# Mutating a minibinder against Mp1p-like protein 3

The target was Mp1p-like protein 3 from Talaromyces marneffei.

Target sequence: MKFLPTLIIFGLSAQALGSSYVDYHATKDRRDIHIYELVISGIRDLLDQLNLDIHNYTGGDPSYLLADFERIMHTINQGIPIIRSQPSLDDNETGLFIHYVQIKFEDPIRWAIEALIKKRDSLVTAGFGSPILQSLQRLEVAFEDLRDTVSEQIVRERINFFNAVFNEVVILVLQRGITAFAGPIPTSTGASTASTTIAPPTFTGATSIN

Starting binder sequence: LEVFVFKEDDKVWFYFFRKRDNGARLVRVRLDDIRDRFRFDIRPDRDGDRAFVRVRDGDRVIRFRVRLR

Predicted starting complex, target first:
Amino acid sequence: MKFLPTLIIFGLSAQALGSSYVDYHATKDRRDIHIYELVISGIRDLLDQLNLDIHNYTGGDPSYLLADFERIMHTINQGIPIIRSQPSLDDNETGLFIHYVQIKFEDPIRWAIEALIKKRDSLVTAGFGSPILQSLQRLEVAFEDLRDTVSEQIVRERINFFNAVFNEVVILVLQRGITAFAGPIPTSTGASTASTTIAPPTFTGATSIN
Amino acid sequence: LEVFVFKEDDKVWFYFFRKRDNGARLVRVRLDDIRDRFRFDIRPDRDGDRAFVRVRDGDRVIRFRVRLR
């Protein structure tokens, strides 16, 4: 199955946007960013495997999760020189790629970190609290290296926008996992009854229509 | 203020990015069930602290507001 997003890039100063009206029909302009996308999708596939393995963990030896982290970091590190070898992206390609990165990384990283936090007690009991913490810290460094490499390849005027997106959907989420695993070992207590702690995320969700 | 709009299948994504001297603000909004042909209008307020968005997809009109501060 193949589908490609239609891109509309609309970067203007606040004064230029004073009252803007755009009648938009889907555009056809896409450049060949295929190699960039292959690197990102390869990482996404391993994030999907990590998510499956976290979901299936119910206790016992979690060493397979550490192997998943190692595969992700290895694939990131292999992708960095591949991205560096590609032609730099023009403004249209930059926007398409930033969106692709968000779409591929946001959900699986959020799901993986949320699932790890939920299973923290089991992982700590298995003796893997510190190894998971170390894996998350190394994964953050690898993703930061990827972010910085992509920033070398995109339009200069969009680097701050890209970094904001990447940090929100990847880096800050990983840091929440790191914080949870660096914290004190909780006392073993009974079930938390349906406690809903909604600290709204710093981003406006995809269904934010009011 | 920079605004990026992406259409993917039946979804439209809006990214609102503003860098000020004291930091940056990113707001991301996704609308679902939008057809290929649609219109939108984006109006920042005079201080640039908010932006008002209207999306029209045939007879369907969606309005929302984002905080950029």

Every structure and change in binding described here was predicted by computation, and none was measured.

Trial 1. In silico, the binder mutations Asp9→Leu + Asp41→Tyr + Phe64→Leu sharply lowered affinity relative to the starting design, which remained the parent. Binder Asp9 had rested against target Phe3, and binder Asp41 against target Ser20 and Tyr21, while binder Phe64 had no lasting contact. The variant could not be placed reliably on the target, so there were no new contacts to show which mutation mattered.

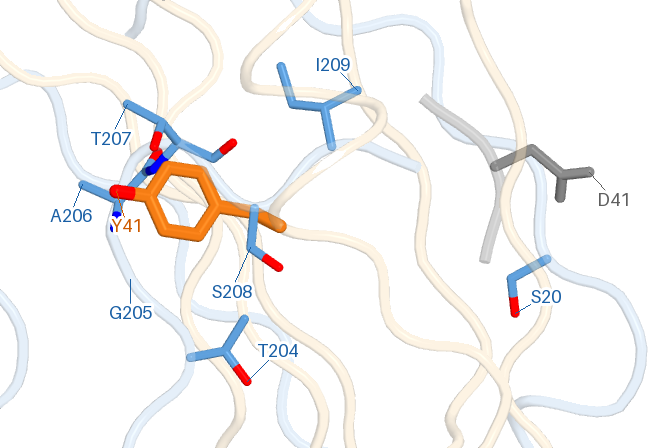
Asp41→Tyr overlaid on the parent's pose near target Ser20 and Thr204 to Ile209, with the old side chain gray, the new one orange and target residues blue. These views use one predicted model apiece and draw its polar contacts as dashes; a bond that most other predictions lack is treated as absent in the text.

Trial 2. With Trp13→Leu + Phe17→Trp, predicted binding went far down. On the binder's second strand, Trp13 had covered target His99 and Ile103, and Phe17 had lain against target Asn160, Phe161 and Ala164. No dependable complex emerged. Shrinking one aromatic side chain while enlarging another may have spoiled the fit to both helical patches.

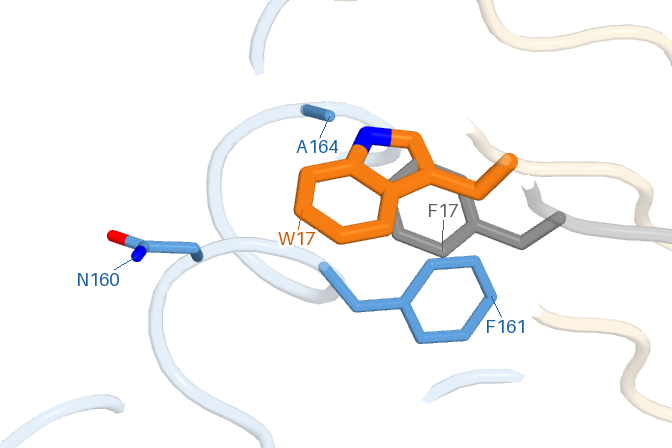
Phe17→Trp beside target Asn160, Phe161 and Ala164.

Trial 3. For Lys19→Glu, computed binding showed a gain over the parent. Binder Lys19 had simply leaned on target Asn160, whereas glutamate kept that contact and added a hydrogen bond. A carboxylate is a good acceptor for an asparagine amide, which plausibly explained the gain. Elsewhere, binder Arg28 settled against target Glu168, and binder Pro44 left target Leu17. This variant became the parent.

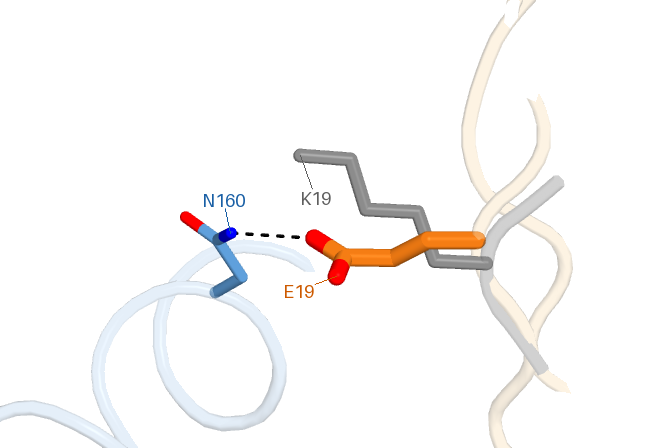
Lys19→Glu beside target Asn160.

Trial 4. In the model, Phe17→Ile + Leu26→Thr + Pro44→Ser greatly reduced affinity. Binder Leu26, on the third strand, had sat against target Phe161, Ala164, Val165 and Glu168, sharing a mostly nonpolar helix face with binder Phe17. Binder Pro44 had touched target Ala14. The variant's position was too uncertain to interpret, but smaller side chains at 17 and 26, one of them polar, probably covered that face less well.

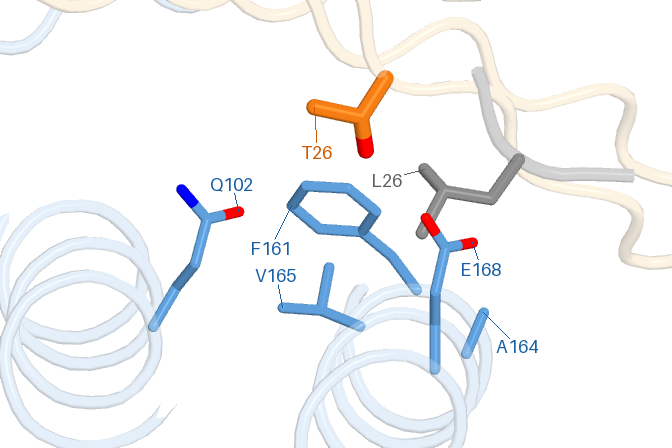
Leu26→Thr overlaid on the parent's pose, with target Gln102, Phe161, Ala164, Val165 and Glu168.

Trial 5. With Lys7→Ile + Ile42→Gln, modelled binding fell steeply. Binder Lys7 had formed a backbone hydrogen bond with target Thr6 and lain against target Tyr24, while binder Ile42 had only grazed target Gly18 and Ser19. No trustworthy arrangement was found for the variant, and the old contacts did not explain so large a loss.

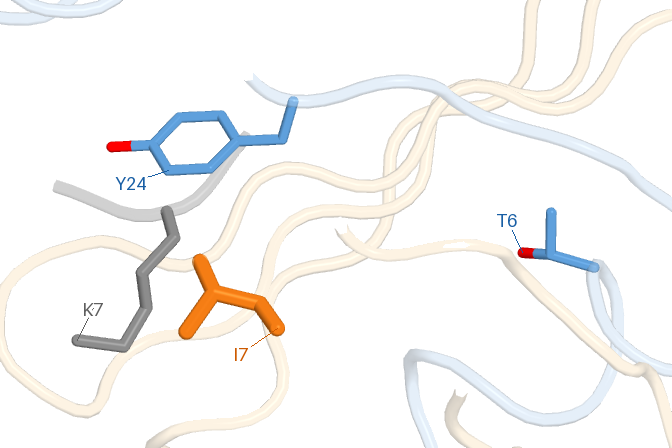
Lys7→Ile beside target Thr6 and Tyr24.

Trial 6. For Phe6→Leu, predicted binding was about level with the parent, which was kept. On the binder's first strand, Phe6 had contacted target Leu7, Gly95 and His99. Leucine still reached Leu7 and His99 but not Gly95, and binder Tyr15 lost touch with target Val165. A smaller hydrophobic side chain apparently did enough here, so the ring seemed dispensable.

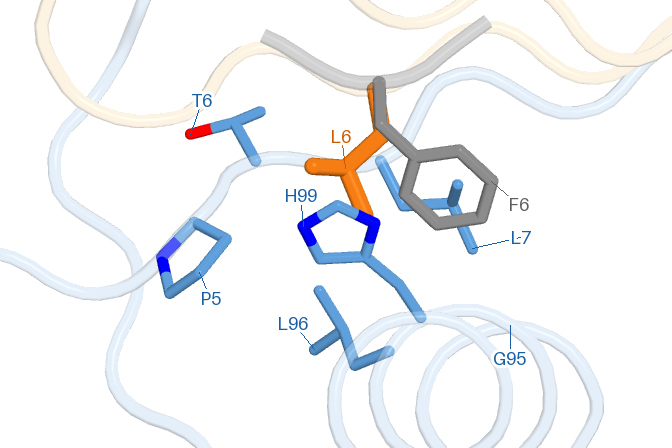
Phe6→Leu among target Pro5, Thr6, Leu7, Gly95, Leu96 and His99.

Trial 7. In silico, Leu1→Met + Leu26→Glu cut affinity severely. Binder Leu1 had touched target Ala14, and binder Leu26 had covered the target helix from Phe161 to Glu168. The variant had no reliable placement. Glutamate at 26 would bring a negative charge against nonpolar side chains and close to target Glu168, making it a likelier cause than the conservative change at position 1.

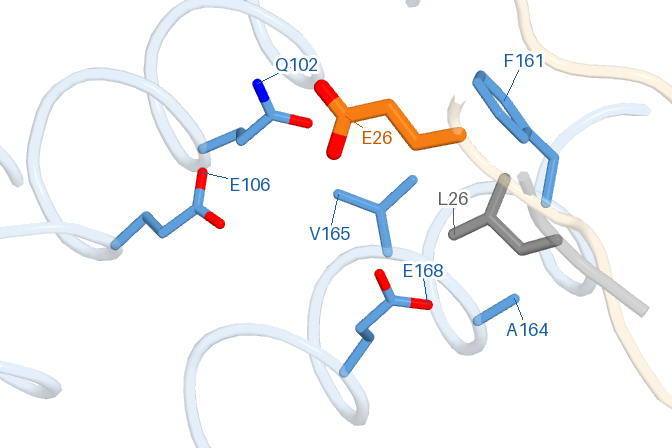
Leu26→Glu overlaid on the parent's pose, with target Gln102, Glu106, Phe161, Ala164, Val165 and Glu168.

Trial 8. With Asp45→Ser, predicted binding stayed about where it was. Neither side chain at this binder loop position made a persistent contact with the target, so removing the charge presumably left the interface undisturbed. The mutation was not carried forward.

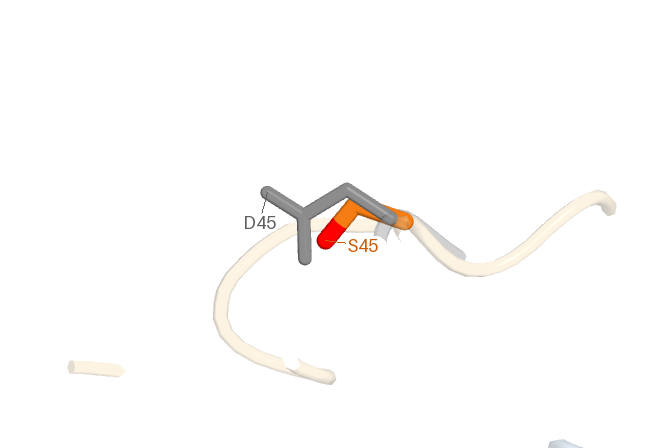
Asp45→Ser, with no target residue near enough to draw.

Trial 9. For Glu2→Gln + Glu8→Asp, the computed result was a gain in binding over the parent. Binder Glu2 had formed a salt bridge with target Arg158. Glutamine, whose amide can both donate and accept, instead hydrogen-bonded to Arg158 and to the backbone of target Glu157. The shorter binder Asp8 preserved the contact with target Pro5 and the hydrogen bond to target His99, while binder Tyr15 parted from target Val165. Position 2 changed more visibly, but neither mutation was tested alone. Both passed into the new parent.

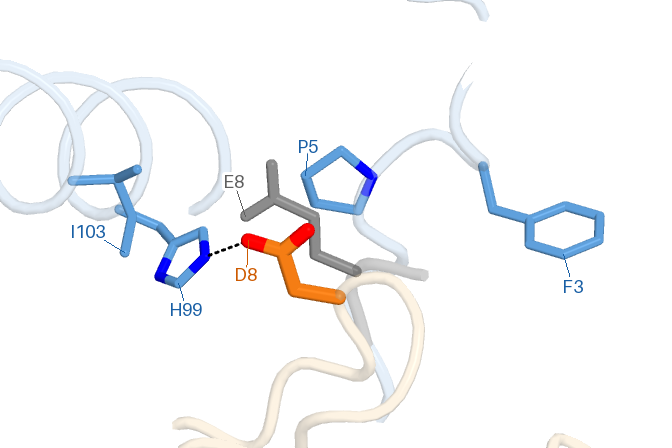
Glu8→Asp among target Phe3, Pro5, His99 and Ile103.

Trial 10. In the model, Leu1→Val + Val5→Ser + Phe17→Ile lowered affinity by a wide margin. Binder Val5 had paired its backbone with target Ile8 and Ile9 and nestled against them, and binder Leu1 had touched target Ala14 and Leu17. No credible complex was obtained. Serine is less hydrophobic than valine and less inclined to form a strand, so it may have weakened the pairing, although binder position 17 also lost its ring beside target Phe161.

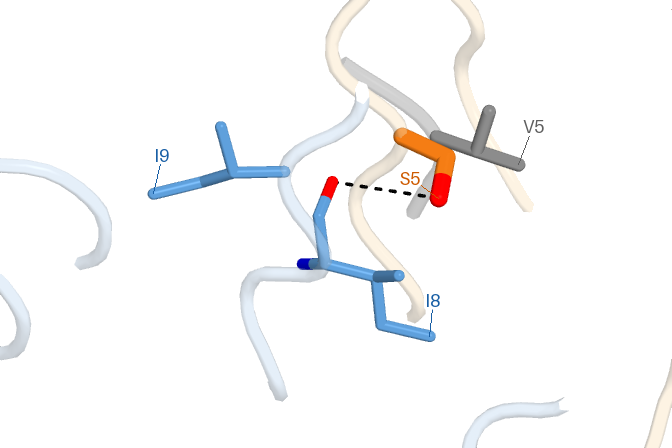
Val5→Ser beside target Ile8 and Ile9.

Trial 11. With Phe4→Leu + Lys7→Leu, modelled binding held roughly steady, and the parent was retained. Binder Phe4 had met target Phe10, Arg158 and Phe161; leucine gave up Arg158 but reached target Gly95 and Ile98. Binder Leu7 kept the backbone bond to target Thr6 and touched target Ile8. Binder Gln2 also gained target Phe161, and binder Phe6 gained target Pro5 and Thr6. These new contacts brought no clear net benefit, though lysine at 7 was evidently replaceable.

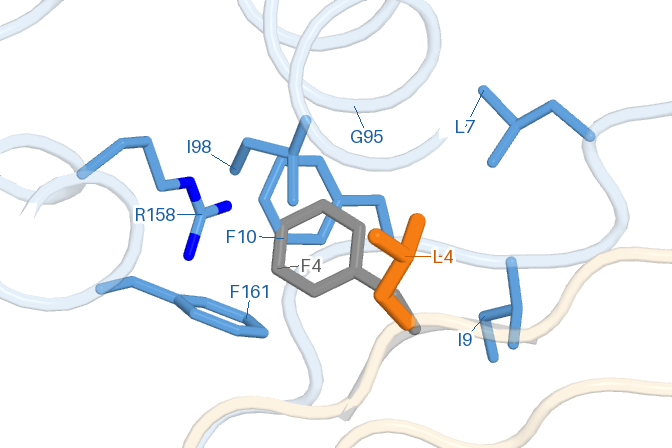
Phe4→Leu among target Leu7, Ile9, Phe10, Gly95, Ile98, Arg158 and Phe161.

Trial 12. For Phe17→Met + Asp36→Glu + Asp41→Ser, predicted binding showed a large loss against the parent. Binder Met17 retained target Asn160 and Phe161 but missed Ala164, and the binder shifted. Binder Glu36 made a backbone bond with target Ala26, whereas aspartate had only brushed target Phe3. Binder Ser41 and Lys7 picked up target Tyr21 and Tyr24, respectively. These additions perhaps could not make up for losing a flat ring against the helix.

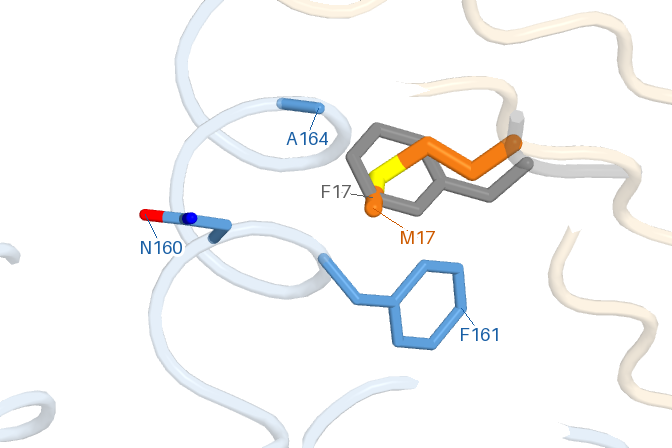
Phe17→Met beside target Asn160, Phe161 and Ala164.

Trial 13. In silico, Asp8→Tyr + Asp45→Glu greatly weakened affinity. Binder Asp8 had touched target Pro5 and hydrogen-bonded to target His99, but tyrosine found no stable partner. The binder moved, and its Gln2 lost the hydrogen bond to target Arg158. Because binder position 45 stayed clear of the target and had tolerated serine, the bulky tyrosine was the more probable cause.

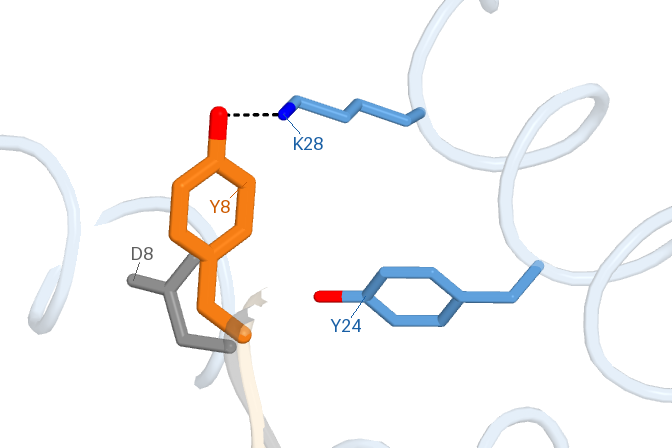
Asp8→Tyr with the parent overlaid on the variant's pose, near target Tyr24 and Lys28.

Trial 14. With Phe4→Asp + Tyr15→Trp + Arg39→Ile, computed binding dropped heavily. Binder Asp4 formed a salt bridge with target Arg158 but put a charge against target Phe10 and Phe161. Binder Trp15 reached target Val165 yet lacked tyrosine's hydrogen bonds to target His99 and Gln102. Binder Ile39 lay against target Tyr21 and Asp23, where arginine had only skimmed Tyr21. The binder slid, pairing its Leu1 with target Thr6 and Ile8, while its Gln2 and Asp8 lost their bonds to target Arg158 and His99. Both the charge in a nonpolar site and the lost hydrogen bonds could have contributed.

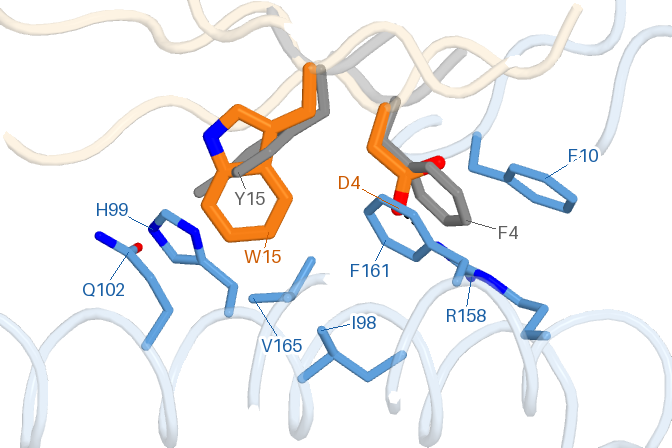
Tyr15→Trp + Phe4→Asp with the parent overlaid on the variant's pose, near target Phe10, His99, Gln102, Arg158 and Phe161.

Trial 15. For Val5→Ala + Asp8→Tyr + Arg39→Tyr, modelled binding came out far below the parent's. Binder Ala5 stayed paired with target Ile8 but let go of Ile9. Binder Tyr8 lay along target Phe3, Leu4 and Pro5 without bonding to His99, and binder Tyr39 rested on target Tyr21. The binder was displaced, its Val3 now pairing with target Phe10. Tyrosine at 8 was again suspect, as was the reduced hold at position 5.

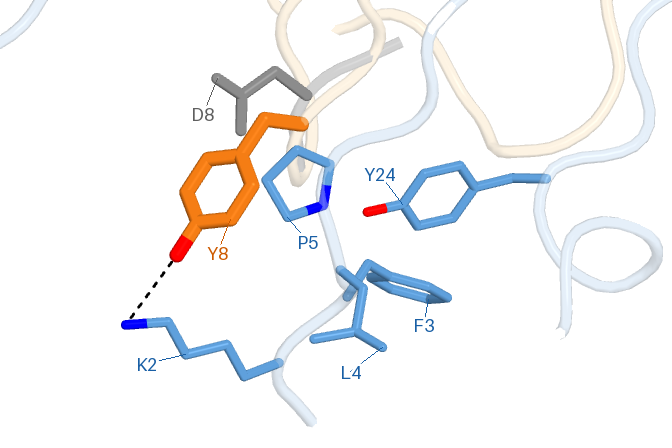
Asp8→Tyr with the parent overlaid on the variant's pose, near target Lys2, Phe3, Leu4, Pro5 and Tyr24.

Trial 16. In the model, Phe17→Trp + Glu19→Tyr + Leu26→Asn drastically lowered affinity. All three binder positions had faced the target helix between Asn160 and Glu168, and the variant could not be positioned with any certainty. Crowding at 17, loss of the carboxylate that bonded to Asn160, and a polar amide over target Phe161 and Val165 were all plausible causes.

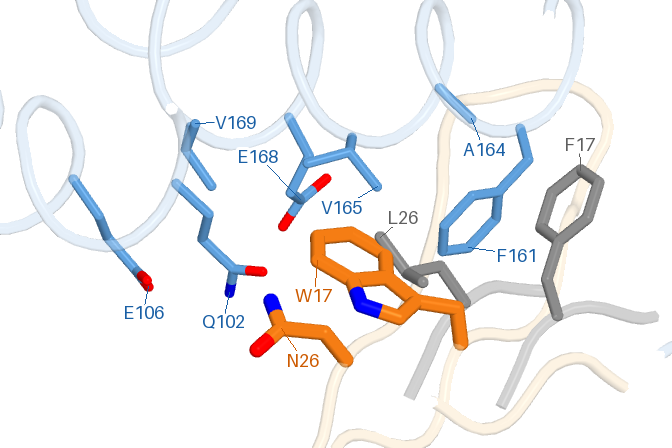
Phe17→Trp + Leu26→Asn near target Gln102, Phe161, Ala164, Val165 and Glu168.

Trial 17. With Phe4→Leu + Val12→Leu + Arg28→Lys, predicted binding went up, and all three were kept. Binder Leu4 left target Arg158 and fitted among target Leu7, Phe10, Gly95, Ile98 and Phe161. Binder Leu12 just reached target Ile8, where valine had made no lasting contact. Binder Lys28 kept arginine's hydrogen bond to target Gln102 and salt bridge to Glu168, and also lay against Gln102, but lost the bridge to Glu106. Binder Gln2 and Phe6 gained target Phe161 and Thr6, respectively, while binder Tyr15 lost its bond to Gln102. Leucine may have suited the nonpolar pocket, but it had brought no gain alongside Lys7→Leu in trial 11, so the credit belonged to the combination.

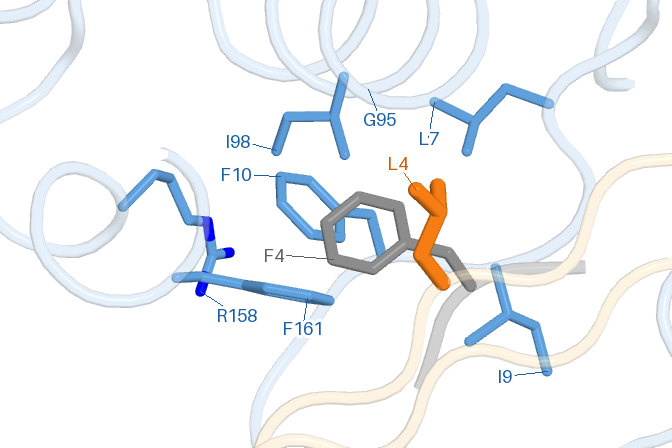
Phe4→Leu surrounded by target Leu7, Ile9, Phe10, Gly95, Ile98, Arg158 and Phe161.

The variant from trial 17 was the best overall and was predicted to bind far better than the starting design, with a confidently modelled interface. It carried Glu2→Gln + Phe4→Leu + Glu8→Asp + Val12→Leu + Lys19→Glu + Arg28→Lys.

Final binder sequence: LQVLVFKDDDKLWFYFFRERDNGARLVKVRLDDIRDRFRFDIRPDRDGDRAFVRVRDGDRVIRFRVRLR

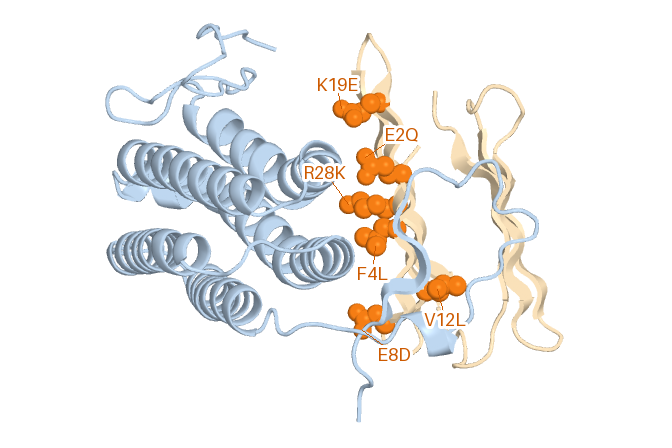
The final complex, with the target pale blue, the binder pale orange and side chains that differ from the start as orange spheres.

The predictions favored a binder whose first strand paired with target Thr6 to Ile9 and whose sheet covered the neighboring helices. On that strand they favored valine at 5 and hydrophobic side chains at 4 and 6, where either leucine or phenylalanine served. Over target Phe161, Ala164 and Val165 they favored binder Phe17 and Leu26, and beside target His99 and Gln102, binder Trp13 and Tyr15. Around this core, the preferred polar partners were binder Gln2 for target Glu157 and Arg158, binder Asp8 for target His99, binder Glu19 for target Asn160, and a positive side chain at binder position 28 for target Gln102 and Glu168.

The changes to avoid in the binder, as far as the predictions went, were aspartate at 4, a small side chain at 5, tyrosine at 8, a polar or acidic residue at 26, and the replacements tried for the aromatic residues at 13, 15 and 17. Each of these came with other mutations, so the warnings remained inferences, and Glu19 was the only predicted improvement traced to a single mutation.